The target here is a phage tail protein, possibly just one domain of it, and the binder is a nanobody. Every structure and every outcome below is computed: a model's judgement of the predicted interface decides which design ranks higher, and no lab assay is involved. Whether any of these designs really binds is unknown.

Target sequence: MTIQLGTTLRNALLDQIETTAGTAPKVQIRSGAQPANCAAADSGTLLAEITLDADWASAASAGVKTFTGLPKSAVASGTGTAAHYRFKDSAGTVTHMQGTVTATGGGGDMTIDNTSVASGQTVQITSWTITAPGA

Starting nanobody: EVQLVESGGGLVQAGGSLGLSCSASGLTLEILSSGWYRQAPGKQREFVARIHSSGSTLYADTVKGRFTISRDNAKNTVYLQMNSLKPEDTAVYYCSSEDSGRTRYWGQGTLVTVSS

Predicted complex (target, then binder):
């Protein structure tokens, strides 16, 4: 499939993430491989849950959505190796996105300060952006 | 020169309504993301509402269902309709827009006081 999307449309699609997820969404950092899709049940051990700011992203620009208020932290509730995230509404009910997690510089969709997580440790999201497909 | 100018603030009784306007010059609001923030005395500025260039909107939970953001592209103006006002809505309301270079512009603010 070679459908290309113009920049205005790509920005609009990315900005819909904010409108759909709402304010103060939750990011769960979890061990193990991510589920097959966002509709699938959560997998792995919940290592940390980070609640983002009410105003948690910039307007999309040049086909990129940048998450703001980073670095953002929470205290880990579990022990394990962080491998994926699940991004949910503020009630924690609907998973709107999921992707890979690595340490800073590891090339994951989201990065955190250290993927080796022990209960009681602070887990910090250090970077996160989304590039719209179809360029 | 970029300017954002808010108007429409004032004193209103609880349960009442008030409409705010934000007129822009030096910016084309149709292609930008614009919004409203508010700051009560002694508190941090907080997000109220945003309208994206596409027309999609986002509201803080504390105002959802009571406030409506809109934009008139012909007048280059963003509005905030505030209904069912509460004393807790008392604040200076600021208009803001973010351009593609990620520069955020702010107006000078308009005071809204909601009396009980």
């Amino acid at each position: 499939m070679t459908i290309q999307l113009g920049t205005t449309l790509r920005n609009a699609l990315l900005d819909q993430i904010e409108t759909t997820a709402g304010t103060a969404p939750k990011v769960q950092i979890r061990s193990g491989a991510q589920p097959a899709n966002c509709a699938a049940a959560d997998s792995g051990t919940l290592l940390a849950e980070i609640t983002l700011d009410a105003d948690w992203a910039s307007a999309a620009s040049a086909g990129v959505k940048t998450f703001t208020g980073l670095p953002k932290s929470a205290v880990a509730s579990g022990t394990g190796t962080a491998a994926h995230y699940r991004f949910k509404d503020s009630a924690g009910t609907v998973t709107h996105m999921q992707g890979t997690v690595t340490a800073t510089g590891g090339g994951g969709d989201m990065t955190i300060d250290n993927t080796s997580v022990a209960s009681g440790q602070t887990v910090q999201i250090t970077s996160w952006t989304i590039t719209a497909p179809g360029a | 020169e970029v300017q954002l100018v808010e108007s429409g603030g004032g004193l209103v009784q609880a349960g009442g309504s008030l409409g705010l306007s934000c007129s822009a010059s030096g910016l084309t609001l149709e292609i930008l993301s614009s919004g409203w923030y508010r700051q009560a005395p002694g508190k941090q500025r907080e997000f109220v509402a945003r309208i994206h260039s596409s027309g999609s909107t986002l509201y803080a939970d504390t105002v959802k269902g009571r406030f409506t953001i809109s934009r008139d592209n012909a007048k280059n103006t963003v509005y905030l309709q505030m209904n069912s006002l509460k004393p807790e809505d008392t604040a200076v309301y600021y208009c803001s827009s973010e351009d593609s270079g990620r520069t955020r512009y702010w107006g000078q603010g308009t005071l809204v006081t909601v009396s009980s």

Residues are numbered sequentially along each chain, so nanobody positions may differ from standard antibody numbering.

In the starting model, the nanobody leans on the target mostly with its second binding loop, CDR2. There, Arg50 forms salt bridges with the target's Glu18 and Asp55, His52 packs on Asp15 and hydrogen-bonds to Glu18, Ser56 packs on and hydrogen-bonds to Thr19, and Leu58 rests against Glu18, Gly22 and Thr23. Two framework residues help: Tyr37 hydrogen-bonds to Asp55, and Phe47 packs on Thr23 and Asp55. From CDR3, Glu98 packs on Ser58 and hydrogen-bonds to the backbone of Ala59, the backbone of Ser100 hydrogen-bonds to Ser61, and Arg102 hydrogen-bonds to Thr66. Much of the target's surface here is acidic, which is worth remembering when charges change.

Each trial edits the best design so far, and an edit is carried forward only if the result ranks higher.

## Trial 1: Y59F

Here's what Y59F is predicted to do to this binder: it keeps affinity about unchanged. The best design so far stays as it was. Tyr59 sits in CDR2 and only grazes the target's Thr23, and Phe59 does the same. The edit removes one hydroxyl and keeps the aromatic ring. Since that hydroxyl has no recorded partner on the target, its loss probably costs little.

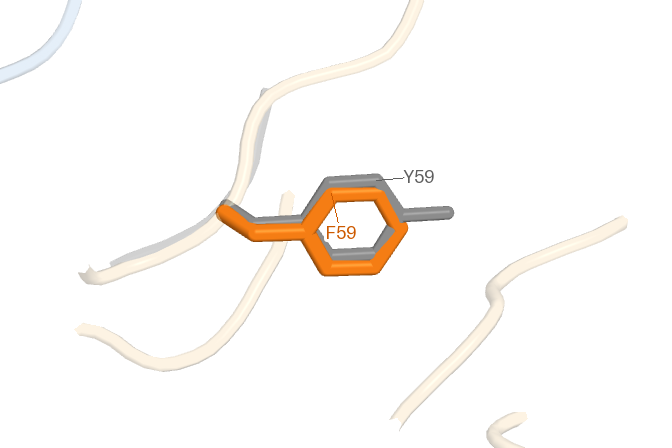
Close-up of Y59F, with the old side chain in gray and the new one in orange; no target residue, which would be blue, is close enough to be drawn. The close-ups each come from a single predicted structure, whose polar contacts are dashed; the discussion ignores those that don't recur across predictions.

## Trial 2: L58F

Predicted affinity of the binder for the target following L58F, with the best design so far as reference, decreases. The edit is dropped. Leu58, in CDR2, packs on the target's Glu18, Gly22 and Thr23. With Phe58 the model gives no placement reliable enough to read contacts from. A likely reason is size: the flat, bulkier ring may not fit where the smaller leucine does.

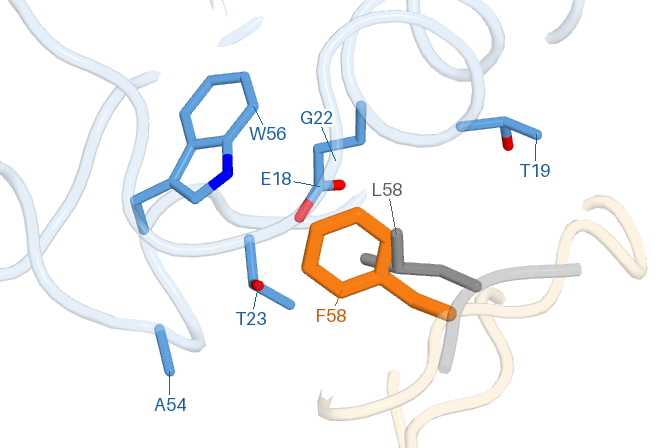
Close-up of L58F beside the target's Glu18, Thr19, Gly22, Thr23, Ala54 and Trp56.

## Trial 3: S33R/R104A

The binder with S33R/R104A is predicted to underperform the best design so far, which stays in place. Ser33, in CDR1, lightly brushes the target's Ala59, while Arg104, in CDR3, lightly brushes Asp55. Neither replacement gets a trustworthy pose. Putting a long, charged arginine in place of a small serine may crowd the site, but the two edits came together, so the blame can't be divided.

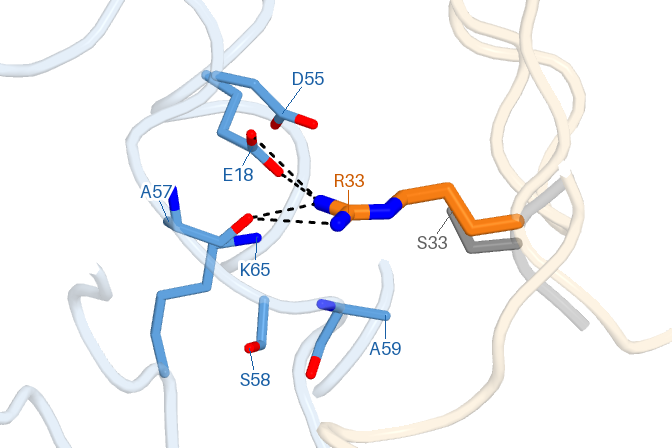
Close-up of S33R near the target's Glu18, Asp55, Ala57, Ser58, Ala59 and Lys65.

## Trial 4: S56R

Here's what S56R is predicted to do to this binder: it lowers affinity. The serine is kept. Ser56, in CDR2, packs on the target's Thr19 and hydrogen-bonds to it, a compact contact between two small polar residues. Arg56 has no dependable modelled position. Its length is the likelier problem, since a positive charge should not be unwelcome near so many acidic target residues.

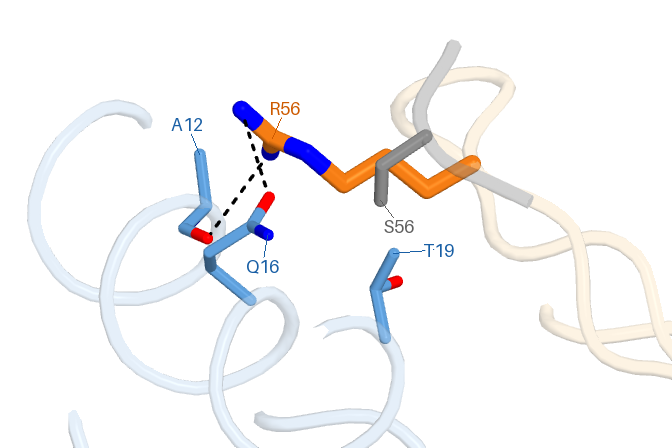
Close-up of S56R beside the target's Ala12, Gln16 and Thr19.

## Trial 5: T57I/L58F

Predicted affinity following T57I/L58F, with the best design so far as reference, decreases, and neither edit is carried forward. Thr57 touches the target's Thr19 only lightly, whereas its CDR2 neighbor Leu58 packs on Glu18, Gly22 and Thr23. Contacts for the new pair can't be read with confidence. L58F already lowers the prediction alone, so it may account for much of this result; what T57I adds is unclear.

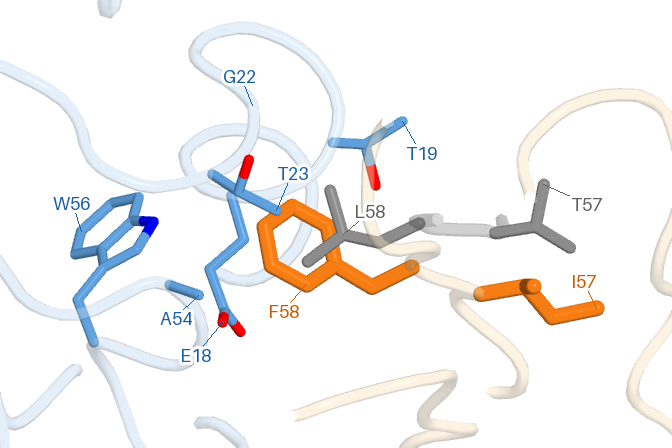
Close-up of L58F and T57I with the target's Glu18, Thr19, Gly22, Thr23, Ala54 and Trp56.

## Trial 6: S33K/R102Y

The binder with S33K/R102Y is predicted to underperform the best design so far, which remains the reference. Ser33 makes only slight contact with the target's Ala59, but Arg102, in CDR3, hydrogen-bonds to Thr66. The model is unsure where Lys33 and Tyr102 go. Tyrosine is shorter than arginine and uncharged, so it may not replace the bond to Thr66. That remains a guess, because Lys33 changed too.

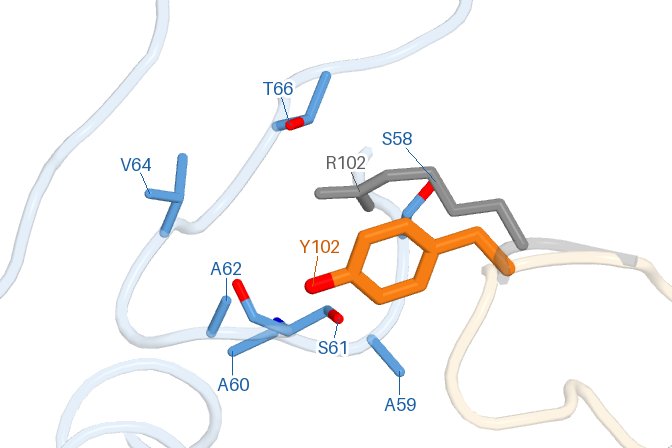
Close-up of R102Y, laid onto the earlier design's pose, with the target's Ser58, Ala59, Ala60, Ser61, Ala62, Val64 and Thr66.

## Trial 7: R50S/S56R

Here's what R50S/S56R is predicted to do to this binder: it lowers affinity. Both CDR2 positions revert. Arg50 forms salt bridges with the target's Glu18 and Asp55, and uncharged Ser50 cannot form them. Ser56 gives up its place against Thr19 to an arginine that also ranks worse alone. The new pose is too uncertain to show what replaces these contacts, and the harm from R50S can't be separated out.

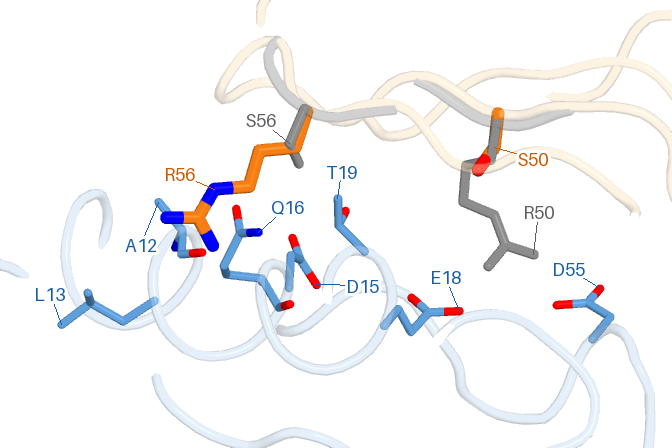
Close-up of S56R and R50S, laid onto the earlier design's pose, with the target's Ala12, Leu13, Asp15, Gln16, Glu18, Thr19 and Asp55.

## Trial 8: H52R

Predicted affinity following H52R, with the best design so far as reference, decreases, so histidine stays. His52, in CDR2, packs on the target's Asp15 and hydrogen-bonds to Glu18. Arginine might look like a natural partner for two acids, yet its modelled placement is not reliable. The longer, more flexible side chain probably doesn't fit the space that histidine's compact ring fills.

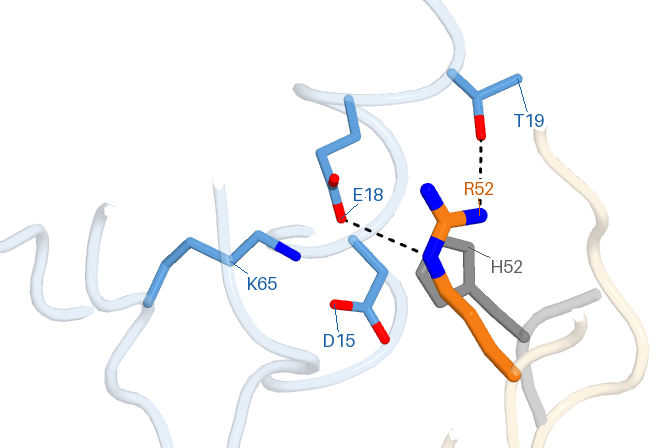
Close-up of H52R beside the target's Asp15, Glu18, Thr19 and Lys65.

## Trial 9: S56D

The binder with S56D is predicted to underperform the best design so far, and the edit is discarded. Ser56 again starts out packed on the target's Thr19 and hydrogen-bonded to it. Asp56 is close to serine in size but brings a negative charge. With Asp15 and Glu18 on this side of the target, repulsion is a reasonable suspicion, though the uncertain pose can't confirm it.

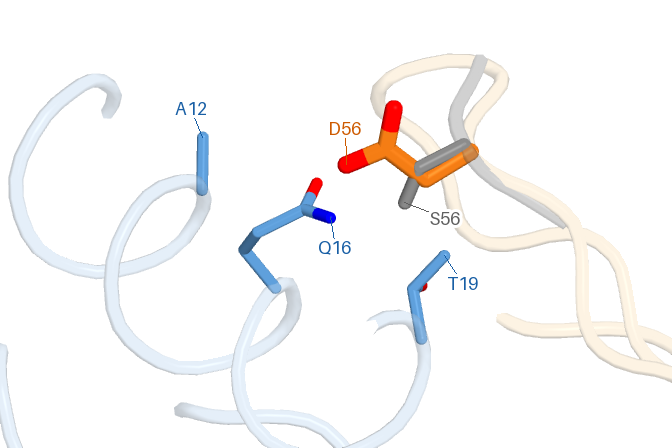
Close-up of S56D with the target's Ala12, Gln16 and Thr19.

## Trial 10: E98H

Here's what E98H is predicted to do to this binder: it lowers affinity. Glutamate is retained. Glu98, in CDR3, packs on the target's Ser58, and its side chain hydrogen-bonds to the backbone of Ala59. No clear pose emerges for His98. The bulkier ring may sit poorly against these small target residues.

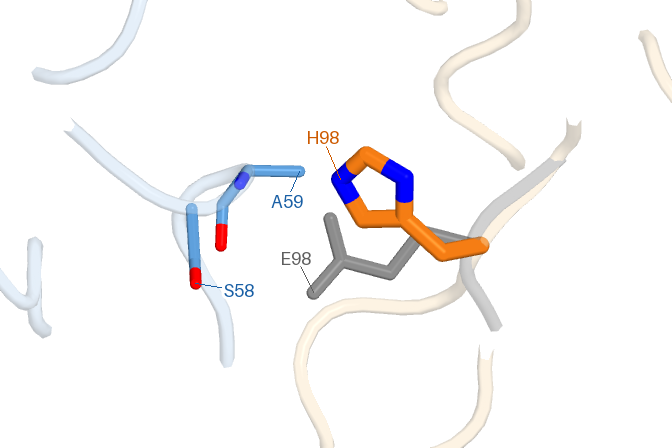
Close-up of E98H, laid onto the earlier design's pose, with the target's Ser58 and Ala59.

## Trial 11: H52N/S56A

Predicted affinity following H52N/S56A, with the best design so far as reference, decreases; both edits are dropped. His52 packs on the target's Asp15 and hydrogen-bonds to Glu18, while Ser56 packs on and hydrogen-bonds to Thr19. Asn52 is smaller and has no ring, and Ala56 has no side-chain group to hydrogen-bond with. Either loss could matter, but the model doesn't place the new residues firmly and the pair can't be untangled.

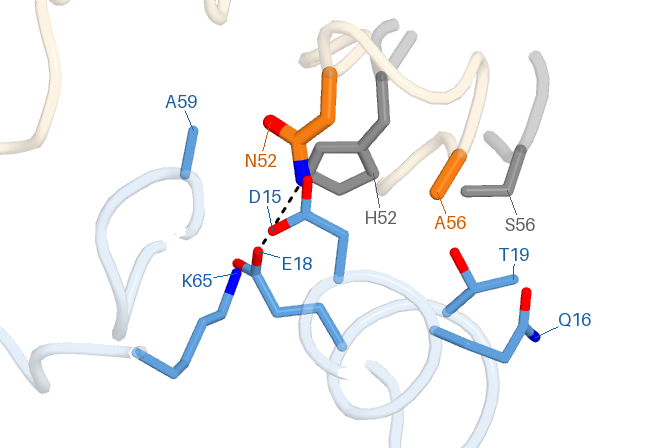
Close-up of H52N and S56A with the target's Asp15, Gln16, Glu18, Thr19, Ala59 and Lys65.

## Trial 12: S56Y/E98Q

The binder with S56Y/E98Q is predicted to underperform the best design so far, which is kept. The edits fall in different loops: Ser56 of CDR2 sits on the target's Thr19, and Glu98 of CDR3 contacts Ser58 and the backbone of Ala59. Neither new residue has a settled position. Tyr56 is far larger than serine and may crowd Thr19, whereas Gln98 mainly removes a charge. Which one hurts is not resolved.

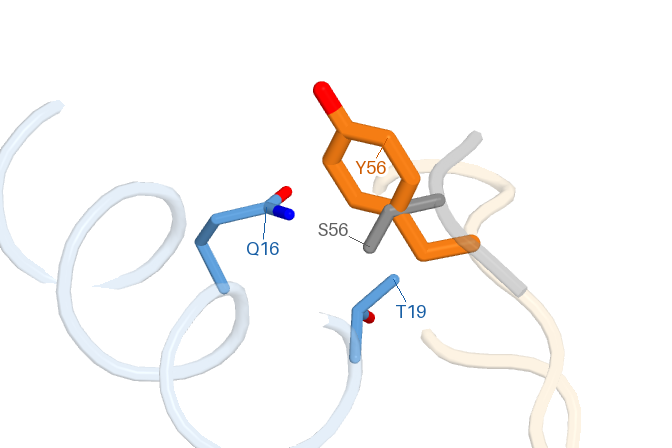
Close-up of S56Y beside the target's Gln16 and Thr19.

## Trial 13: S53D/Y59F

Here's what S53D/Y59F is predicted to do to this binder: it raises affinity, by a large margin. Both edits are carried forward. Ser53, in CDR2, has no steady contact with the target, and Asp53 ends up near the target's Asp15, a like charge that should not help directly. Position 59 still only skims Thr23. The gains lie elsewhere: Phe47 now packs on Ala54, His52 packs on Ala59, and Ser54 hydrogen-bonds to Asp15, while Ser56 loses its hydrogen bond to Thr19. Perhaps the loop settles into a better arrangement. Y59F was neutral alone, which points toward S53D, but S53D is not tested by itself.

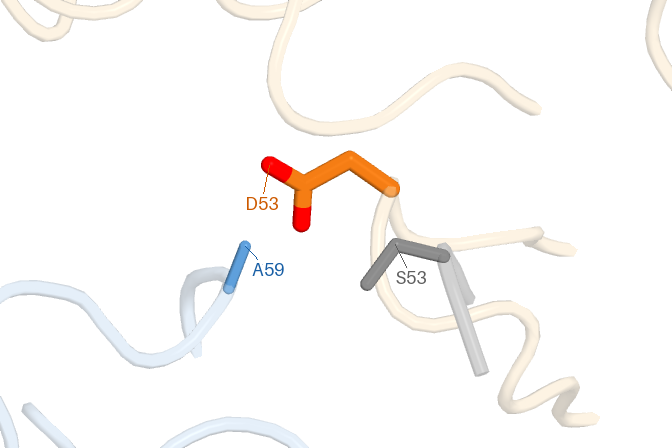
Close-up of S53D with the target's Ala59.

## Trial 14: S56K

Predicted affinity following S56K, with the best design so far as reference, increases, and the lysine is carried forward. In the updated design, Ser56 packs on the target's Asp15 and hydrogen-bonds to Gln16. Lys56 keeps both contacts and also packs on Ala12; nearby, His52 gains packing on Glu18. The longer side chain likely covers more surface, and its positive charge suits Asp15. Arginine ranked worse here, but in the earlier loop arrangement, so the two results aren't a direct comparison.

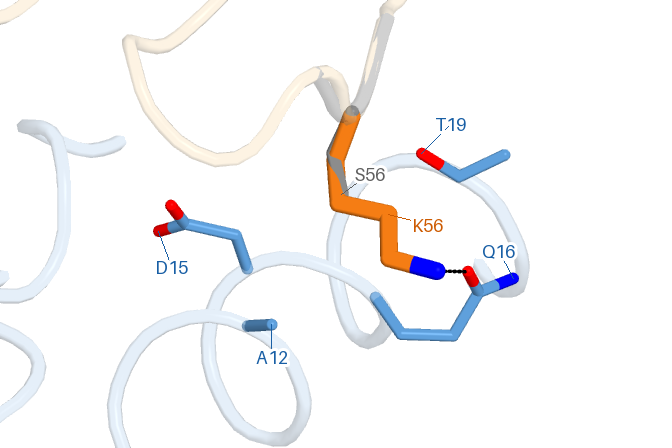
Close-up of S56K with the target's Ala12, Asp15, Gln16 and Thr19.

## Trial 15: L32K/R104N

The binder with L32K/R104N is predicted to outbind the best design so far, and both edits are carried forward. Leu32, in CDR1, grazes the target's Ala59 and Ser61; Lys32 grazes only Ala59. Arg104, in CDR3, has a salt bridge with Asp55, and Asn104 has no steady contact at all. On paper the interface loses something, so the contacts don't explain the gain, and neither edit can claim it.

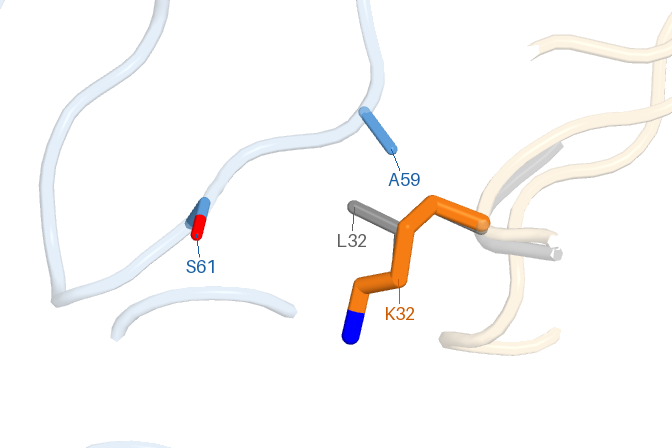
Close-up of L32K with the target's Ala59 and Ser61.

## Trial 16: H52R/D53P

Here's what H52R/D53P is predicted to do to this binder: it lowers affinity, and by a lot. The best design so far stands. His52 now packs on the target's Asp15, Glu18 and Ala59 and hydrogen-bonds to Glu18, while Asp53 sits near Asp15. Neither Arg52 nor Pro53 is placed with confidence. H52R also ranked worse in the starting design, and proline's rigidity may disturb the loop further, but the share due to each is unknown.

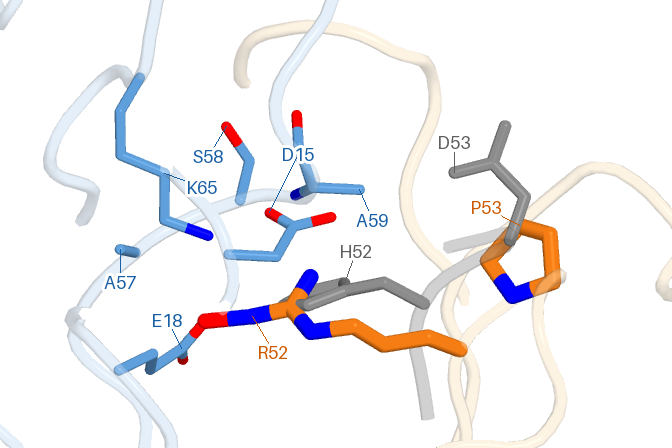
Close-up of H52R and D53P with the target's Asp15, Glu18, Ala57, Ser58, Ala59 and Lys65.

## Trial 17: R50K/E98S

Predicted affinity following R50K/E98S, with the best design so far as reference, is about maintained, so neither edit is adopted. Arg50 packs on the target's Asp55 and forms a salt bridge with it. Lys50 keeps both, adds a salt bridge with Glu18, and hydrogen-bonds to the backbone of Ala57. Meanwhile Glu98 hydrogen-bonds to Ser58, and Ser98 has no steady contact. The gains at one position may offset the loss at the other.

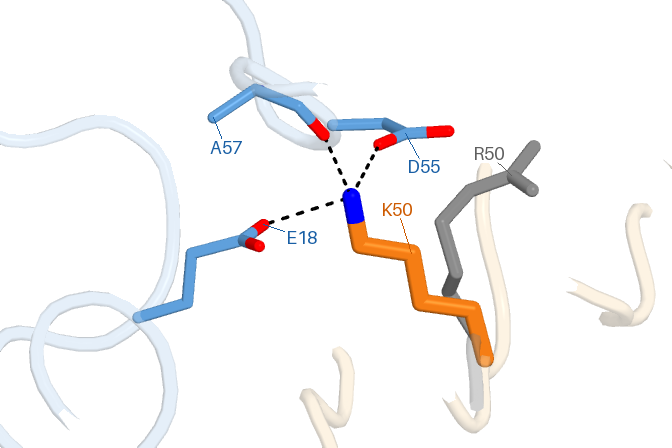
Close-up of R50K with the target's Glu18, Asp55 and Ala57.

## Trial 18: D53E/K56V

The binder with D53E/K56V is predicted to underperform the best design so far, and both edits are rejected. Asp53 sits near the target's Asp15; Glu53 has no steady contact. Val56 still packs on Asp15 and Gln16 but loses lysine's packing on Ala12 and hydrogen bond to Gln16. Leu58 gains packing on Glu18 and Thr19, while His52 loses packing on Glu18, Ser54 loses packing on Asp15, and the backbone of Thr57 loses a hydrogen bond to Thr19. Valine's shorter, uncharged side chain is a plausible cause, though D53E may contribute.

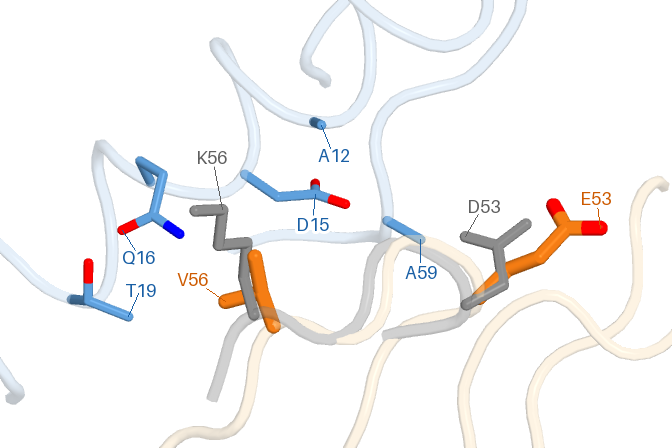
Close-up of K56V and D53E with the target's Ala12, Asp15, Gln16, Thr19 and Ala59.

## What this target wants from a binder

The overall best is the design from trial 15, which carries L32K, S53D, S56K, Y59F and R104N. It is predicted to rank far above the start.

Final nanobody: EVQLVESGGGLVQAGGSLGLSCSASGLTLEIKSSGWYRQAPGKQREFVARIHDSGKTLFADTVKGRFTISRDNAKNTVYLQMNSLKPEDTAVYYCSSEDSGRTNYWGQGTLVTVSS

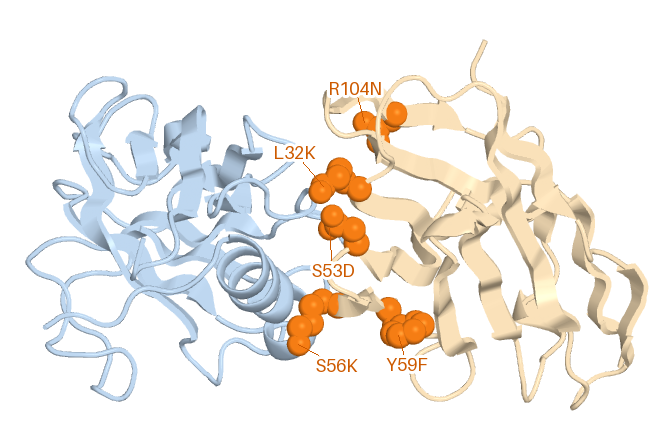
The whole final complex, with the target in pale blue, the binder in pale orange, and the side chains that differ from the start as orange spheres.

The predictions favor a CDR2-centered interface against an acidic patch. Position 50 wants a positive charge facing Asp55: arginine does this, and lysine appears tolerated. Serine there ranked worse, but only alongside another harmful edit. Position 52 favors histidine, which reaches Asp15, Glu18 and Ala59. Arginine ranked worse alone, a warning that opposite charge does not make up for poor fit.

Position 56 depends on its surroundings. In the final loop arrangement, the predictions favor a long, positively charged lysine along Ala12, Asp15 and Gln16. In the starting arrangement, arginine and aspartate both ranked worse than serine. Position 58 favors leucine, compact and greasy, against Gly22 and Thr23; phenylalanine is best avoided.

Aspartate at position 53 comes with the largest gain, probably by helping its neighbors rather than by touching the target favorably, and that remains unproven. Around it, Ser54 holds Ala12 and Asp15, and the backbone of Thr57 holds Thr19. From the framework, Tyr37 bonds to Asp55 and Phe47 packs on Thr23, Ala54 and Asp55; neither was edited, so keeping them is the cautious choice.

CDR3 plays a smaller part in the final model. Glu98 hydrogen-bonds to Ser58; histidine ranked worse there, while serine was tolerated alongside R50K. Position 59 accepts phenylalanine. Large, positively charged residues at position 33 appeared only in losing pairs, so they are a risk rather than a proven fault. The broad lesson is to match the acidic patch with positive charge where the side chain also fits, and to test paired edits separately before trusting either one.